Interviewer: The target is the phosphocarrier protein NPr from Pontiella: MYLREKEGTLDTHSQIVRINSRFGLHMRPAAEISKVASNFDAIVVFYKGVRIAHAHSVVEMLMLGAFHGDELKMTSVGSDAKEALKAIADLLADYSDDQSPQDIDSEAA

The starting binder is a nanobody: QVQLVESGGGLVQAGGSLRLSCAASGFLLSSGVPAWYRQAPGKEREWVAAIDPYGGIKKYADSVKGRFTISRDNAKNTVYLQMNSLKPEDTAVYYCYVIGYDEYWGQGTQVTVSA

The two are predicted to dock like this:
């Protein structure tokens, strides 16, 4: 994991996150991310190339088209920016697709 | 080619108001998160406000809540900071900033609030 913080700003953070779910960034992880993001005083956004999705919007995250193994840039701005970014990164790293018969629980992250 | 250009700064008496504008060219503001920062003499640059790409969610530093309002005009590719009830402590250079896949800073506009 790489986190580069721009000098002179404490309220702006970014990092690269990897999608560990075998089904990509689908409804269940998107809903969990949206719920977590709503707890923080920060604006969190995912980027896949030119596509952008707010972490508070399940629909936008689904439209991102993120597949298993994709790396997304994630940015966070606000009073809780660092904490929000960490919480969502941890959620993605720890995510399990145990509901799927095709999937072995992926702890990669 | 990519630019953020701030305007609207100046000298104002305490209790007064100013409206800052930041016009983006070479990219769409909806491709990232526009924000305002400020830097007072001898202090670190501090975050002031941010707005999500669609304008539905706005966040503010505690020091400006209730006095400052961030907004955007998609047709003009411009983000604004309305500053009301200004205090001498608000004196600073105000910077427009956008973070997306890339990160951009404006050159800054001076706001001076006299007692």
């Amino acid at each position: 994991m790489y986190l580069r913080e721009k000098e002179g700003t404490l309220d702006t953070h970014s990092q690269i996150v990897r999608i560990n779910s075998r089904f990509g960034l689908h409804m269940r992880p998107a809903a969990e991310i949206s719920k977590v993001a709503s707890n923080f005083d920060a604006i969190v956004v995912f980027y896949k190339g030119v596509r952008i999705a707010h972490a508070h919007s399940v629909v936008e995250m689904l439209m991102l088209g993120a597949f298993h193994g994709d790396e997304l840039k994630m940015t966070s701005v606000g009073s809780d920016a660092k904490e929000a970014l960490k919480a969502i990164a941890d959620l993605l790293a720890d995510y399990s697709d145990d509901q799927s018969p095709q999937d072995i629980d992926s702890e990669a992250a | 080619q990519v630019q953020l250009v701030e305007s609207g700064g100046g000298l104002v008496q305490a209790g007064g108001s100013l409206r800052l504008s930041c016009a983006a060219s070479g990219f769409l503001l909806s491709s990232g998160v526009p924000a305002w920062y400020r830097q007072a003499p001898g202090k670190e640059r501090e975050w002031v406000a941010a707005i999500d790409p669609y304008g539905g969610i706005k966040k503010y530093a505690d020091s400006v809540k209730g006095r400052f309002t961030i907004s955007r005009d998609n047709a003009k590719n411009t983000v604004y900071l309305q500053m009301n009830s200004l205090k001498p402590e608000d004196t600073a250079v105000y910077y427009c900033y956008v973070i997306g896949y890339d990160e951009y800073w404006g050159q800054g506009t001076q706001v001076t609030v006299s007692a």

With each chain numbered sequentially, how does it sit?

Designer: It covers the target's strands. Binder V33, A50 and framework W47 meet a hydrophobic patch around target I43, V45 and V77. CDR2 lies against target I52, H54 and H56, binder K59 forms a salt bridge with target D41, and CDR3 makes backbone hydrogen bonds to target Y47 and K73. All structures and outcomes here are computed, so experiments might disagree.

Interviewer: Is the binder mutation I51L bad news for binding?

Designer: Neither good nor bad, as predicted. Either side chain at this CDR2 position only grazes target I43, so the starting design remains the running best.

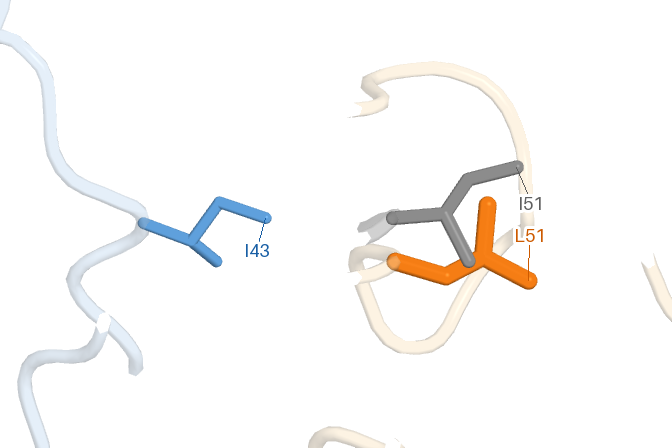
I51L beside target I43, with the old side chain gray, the new one orange and target residues blue. In every panel, a dashed line is a polar contact in that particular model; the text counts only contacts that most of the models share.

Interviewer: Is Y54L+Y101E+E103Q a gain or a loss?

Designer: A predicted loss. In CDR2, the shorter L54 keeps target H54 but no longer reaches E60. In CDR3, E101 retains the backbone bond to target K73, and position 103 stays peripheral. Lost packing may contribute, though no mutation is isolated.

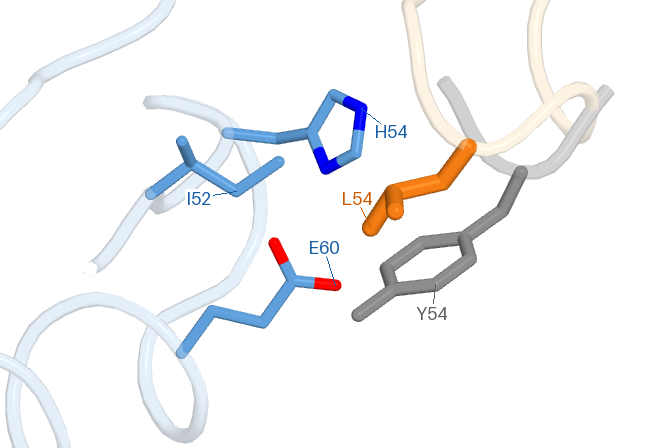
Y54L with target I52, H54 and E60.

Interviewer: Is A50I+I57S+G100W stronger or weaker than the running best?

Designer: Weaker in the prediction, with no reliable pose. Binder A50 lies against target V77, I57 against H56, and G100 bonds to K73. Enlarging the two small residues could crowd the interface, but that is conjecture.

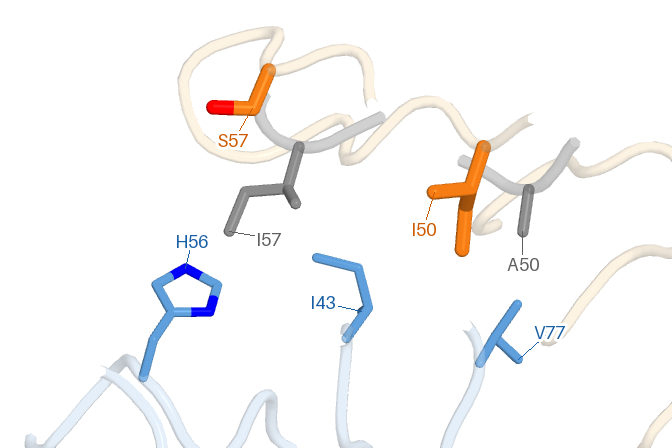
A50I and I57S with target I43, H56 and V77.

Interviewer: Predict the effect of I57V on complex formation.

Designer: It is predicted to be essentially unaffected. The smaller hydrophobic side chain trades target H56 for H54, apparently an even exchange. The running best stands.

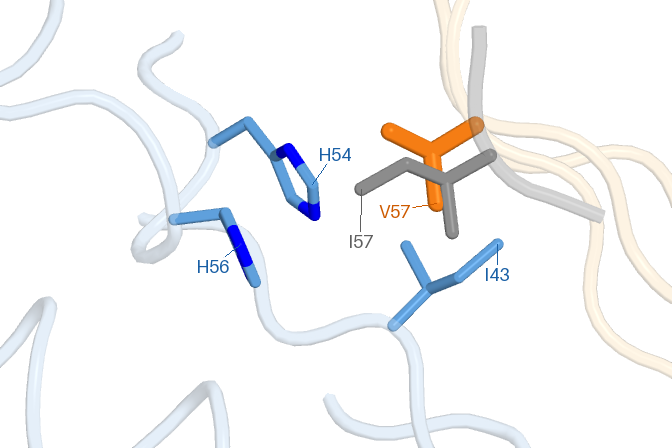
I57V with target I43, H54 and H56.

Interviewer: Is K59A+Y97S+Y101V bad news?

Designer: Yes, very bad for predicted binding, and no dependable pose emerges. Alanine cannot supply K59's salt bridge to target D41 or match its reach along A42 and I43. Serine also removes the ring resting on target T12, so the blame cannot be apportioned.

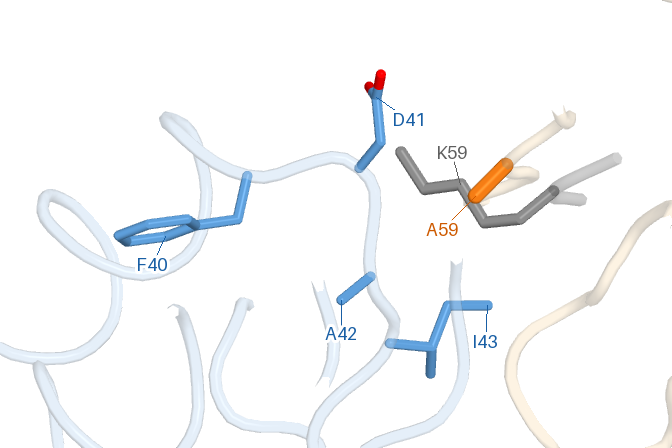
K59A with target F40, D41, A42 and I43.

Interviewer: Is P53E+K58T a gain or a loss?

Designer: A predicted gain, and the new running best. Like the proline, binder E53 packs against target I52 and H54, but it also reaches V45 and hydrogen-bonds to Y47 and H54. Binder position 58 has no stable contact either way. The added reach is a plausible explanation, though the mutations come together.

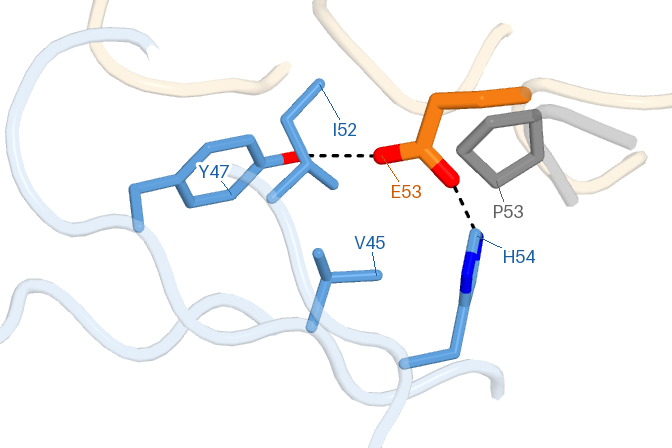
P53E with target V45, Y47, I52 and H54.

Interviewer: Is A35I+E53Y stronger or weaker?

Designer: Weaker, by prediction. The tyrosine bonds to target E60 but gives up V45 and the hydrogen bonds to Y47 and H54. The pose shifts, and binder G100 loses its bond to target K73. Binder position 35 still only brushes target V77. The ring may be too bulky here.

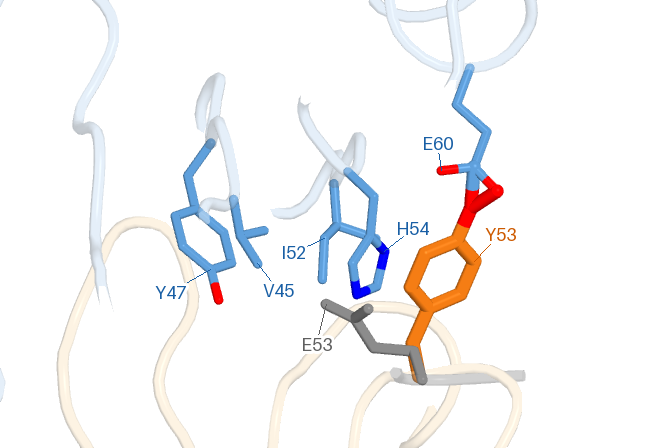
E53Y with target V45, Y47, I52, H54 and E60.

Interviewer: What does V33I do to complex formation?

Designer: It is predicted to be disfavoured. This CDR1 residue keeps target I43 and swaps V77 for V45. Meanwhile binder D52 loses target I43, and binder E53 its bond to target Y47. In this setting, the extra carbon seems to disturb CDR2.

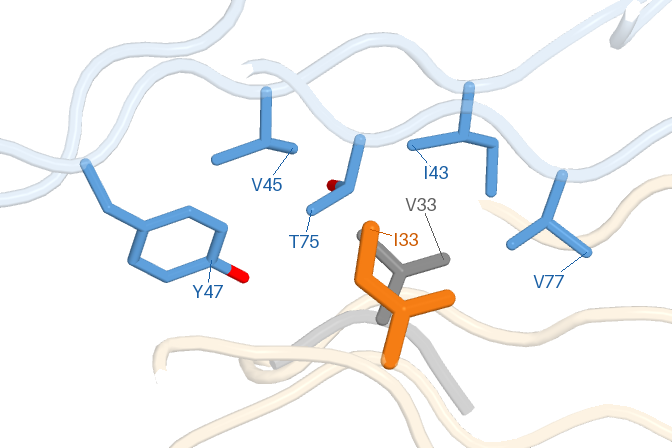
V33I with target I43, V45, Y47, T75 and V77.

Interviewer: Is Y101L bad news?

Designer: No, it's very good news for predicted binding, and becomes the running best. Leucine keeps the contact with target G49 and the backbone bond to K73, and adds packing against target Y47. A compact, branched hydrophobic group probably fits that ring better than tyrosine does.

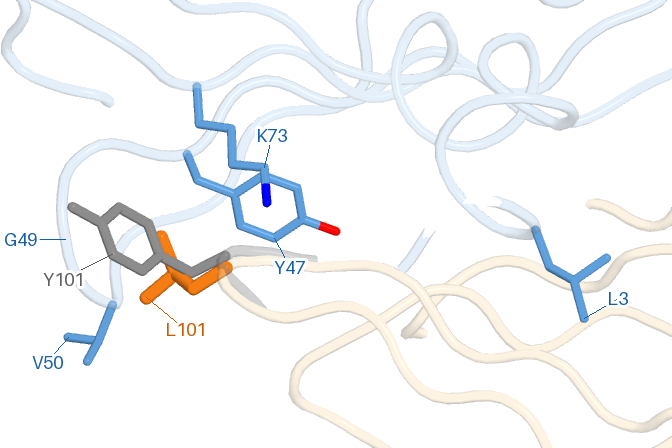
Y101L with target L3, Y47, G49, V50 and K73.

Interviewer: Is S31G+D52Y+G100A a gain or a loss?

Designer: A large predicted loss, despite new contacts. Binder G31 and A100 engage target Y47, while Y52 adds target V45 and bonds to H54 and E60. However, binder E53 loses target V45, I52 and its bond to Y47, and binder D62 approaches the like-charged target D41. The tyrosine may be displacing its neighbour.

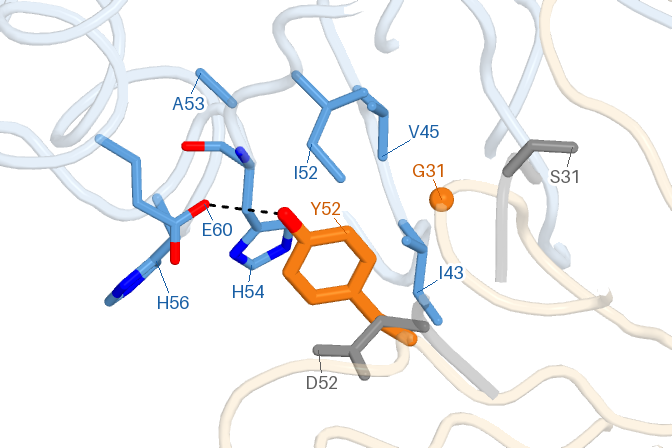
D52Y and S31G with target I43, V45, I52, H54 and E60.

Interviewer: Is V33I+G56I stronger or weaker?

Designer: Predicted to be weaker. Binder I33 adds target V45 while keeping I43 and V77, and binder position 56 stays out of steady contact. These contacts don't explain the decline.

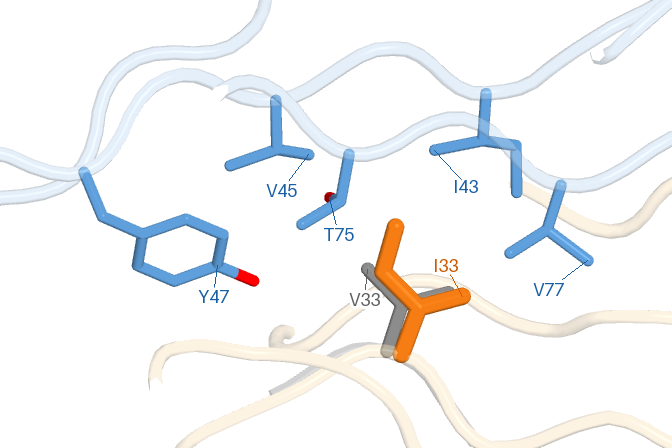
V33I with target I43, V45, Y47, T75 and V77.

Interviewer: How does D52P+Y97K affect complex formation?

Designer: It is predicted to be strongly disfavoured, with no trustworthy pose. Binder D52 packs on target I43 and H54, and proline there could distort CDR2. Lysine at 97 could also put a charge near hydrophobic target V77. Either might be responsible.

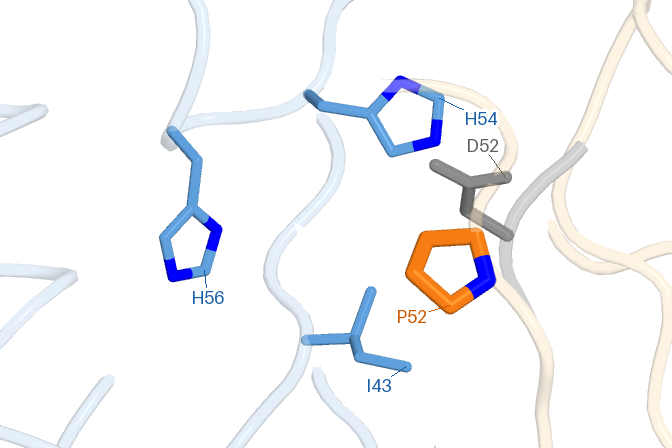
D52P with target I43, H54 and H56.

Interviewer: Is V33I+P34G+E53I bad news?

Designer: No, it's good news in the prediction, and all three carry forward. Binder I33 now spans target I43, V45, S76 and V77. Binder I53 gives up glutamate's side-chain bonds but packs on target V45, I52 and H54, with a backbone bond to H54. Binder S31 also gains a backbone bond to target Y47. G34 has no steady contact, but replacing proline may let CDR1 accommodate the isoleucine. Since V33I alone lost earlier, its setting seems to matter.

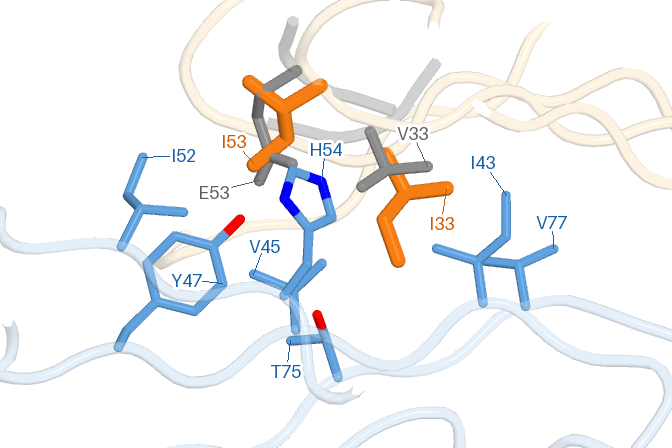
E53I and V33I with target I43, V45, Y47, I52, H54 and V77.

Interviewer: Is I33F+I53L a gain or a loss?

Designer: A large predicted loss, without a credible pose. Both binder isoleucines rest on target V45, and their replacements are hydrophobic too. That suggests shape matters, whether the trouble is phenylalanine's bulk or leucine's different branching.

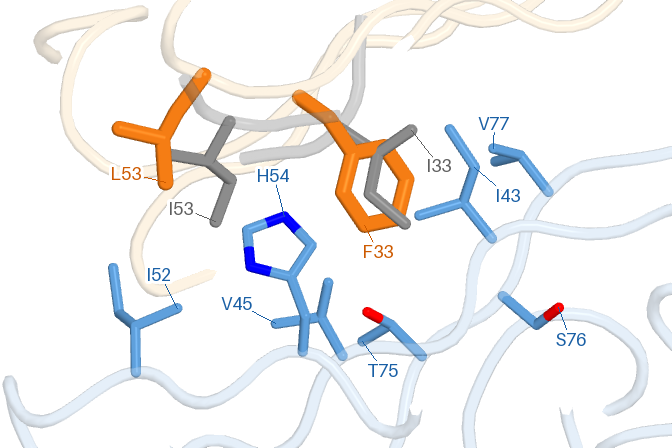
I33F and I53L with target I43, V45, I52, H54 and V77.

Interviewer: Is I51L stronger or weaker than this running best?

Designer: Much weaker, the prediction says, although it was neutral in the first round. It still only grazes target I43, but binder I53 loses target V45 and I52, binder S31 loses its bond to target Y47, and binder D62 nears target D41. Position 51 may support the loop arrangement this design depends on.

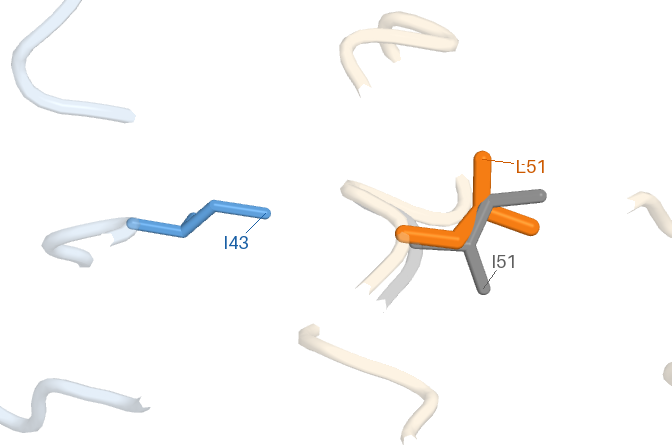
I51L beside target I43.

Interviewer: What do you predict for complex formation with Y97H+L101P?

Designer: It is predicted to be disfavoured. Proline retains the contacts with target Y47 and K73, but the smaller histidine loses target H13 and barely reaches V77. That lost packing may matter, as may a stiffer CDR3.

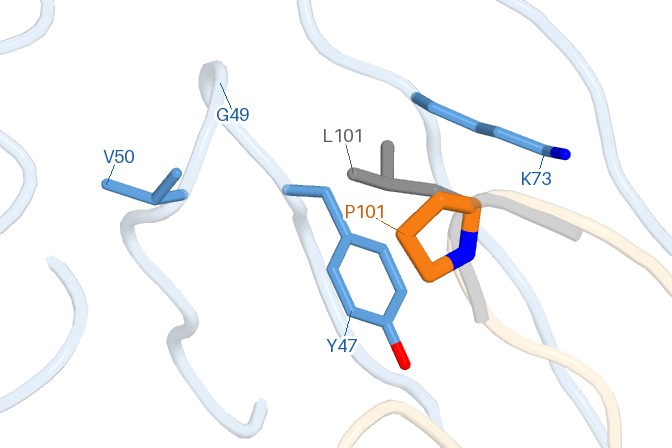
L101P with target Y47, G49, V50 and K73.

Interviewer: Which design is best overall?

Designer: The one from round thirteen, carrying V33I+P34G+P53I+K58T+Y101L. It is predicted to bind far better than the start, with a confidently modelled interface.

Its sequence is: QVQLVESGGGLVQAGGSLRLSCAASGFLLSSGIGAWYRQAPGKEREWVAAIDIYGGITKYADSVKGRFTISRDNAKNTVYLQMNSLKPEDTAVYYCYVIGLDEYWGQGTQVTVSA

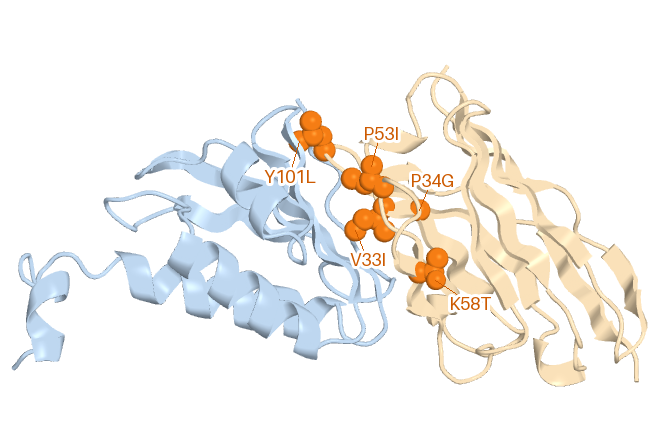
The final complex, with the target pale blue, the binder pale orange and side chains that differ from the start as orange spheres.

Interviewer: So what does this target want from a binder?

Designer: The predictions favour closely fitted, medium-sized hydrophobic side chains. Isoleucine at binder 33, accompanied by G34, covers target I43, V45 and V77, while isoleucine at 53 covers target V45, I52 and H54. Leucine at 101 against target Y47 is the clearest single improvement.

Around these, the favoured design keeps binder Y37, W47, A50 and Y97 on target V77, and binder D52 and K59 along target I43. Backbone bonds run from binder 31 to target Y47, and from binder 100 and 101 to target K73.

The predictions discourage leucine at binder 51 in this arrangement. They also caution against aromatic rings at 33, 52 or 53, proline at 52, and replacing Y97, although those mutations appear only in combinations. New contacts are not enough, especially when they cost position 53 its hold on target V45.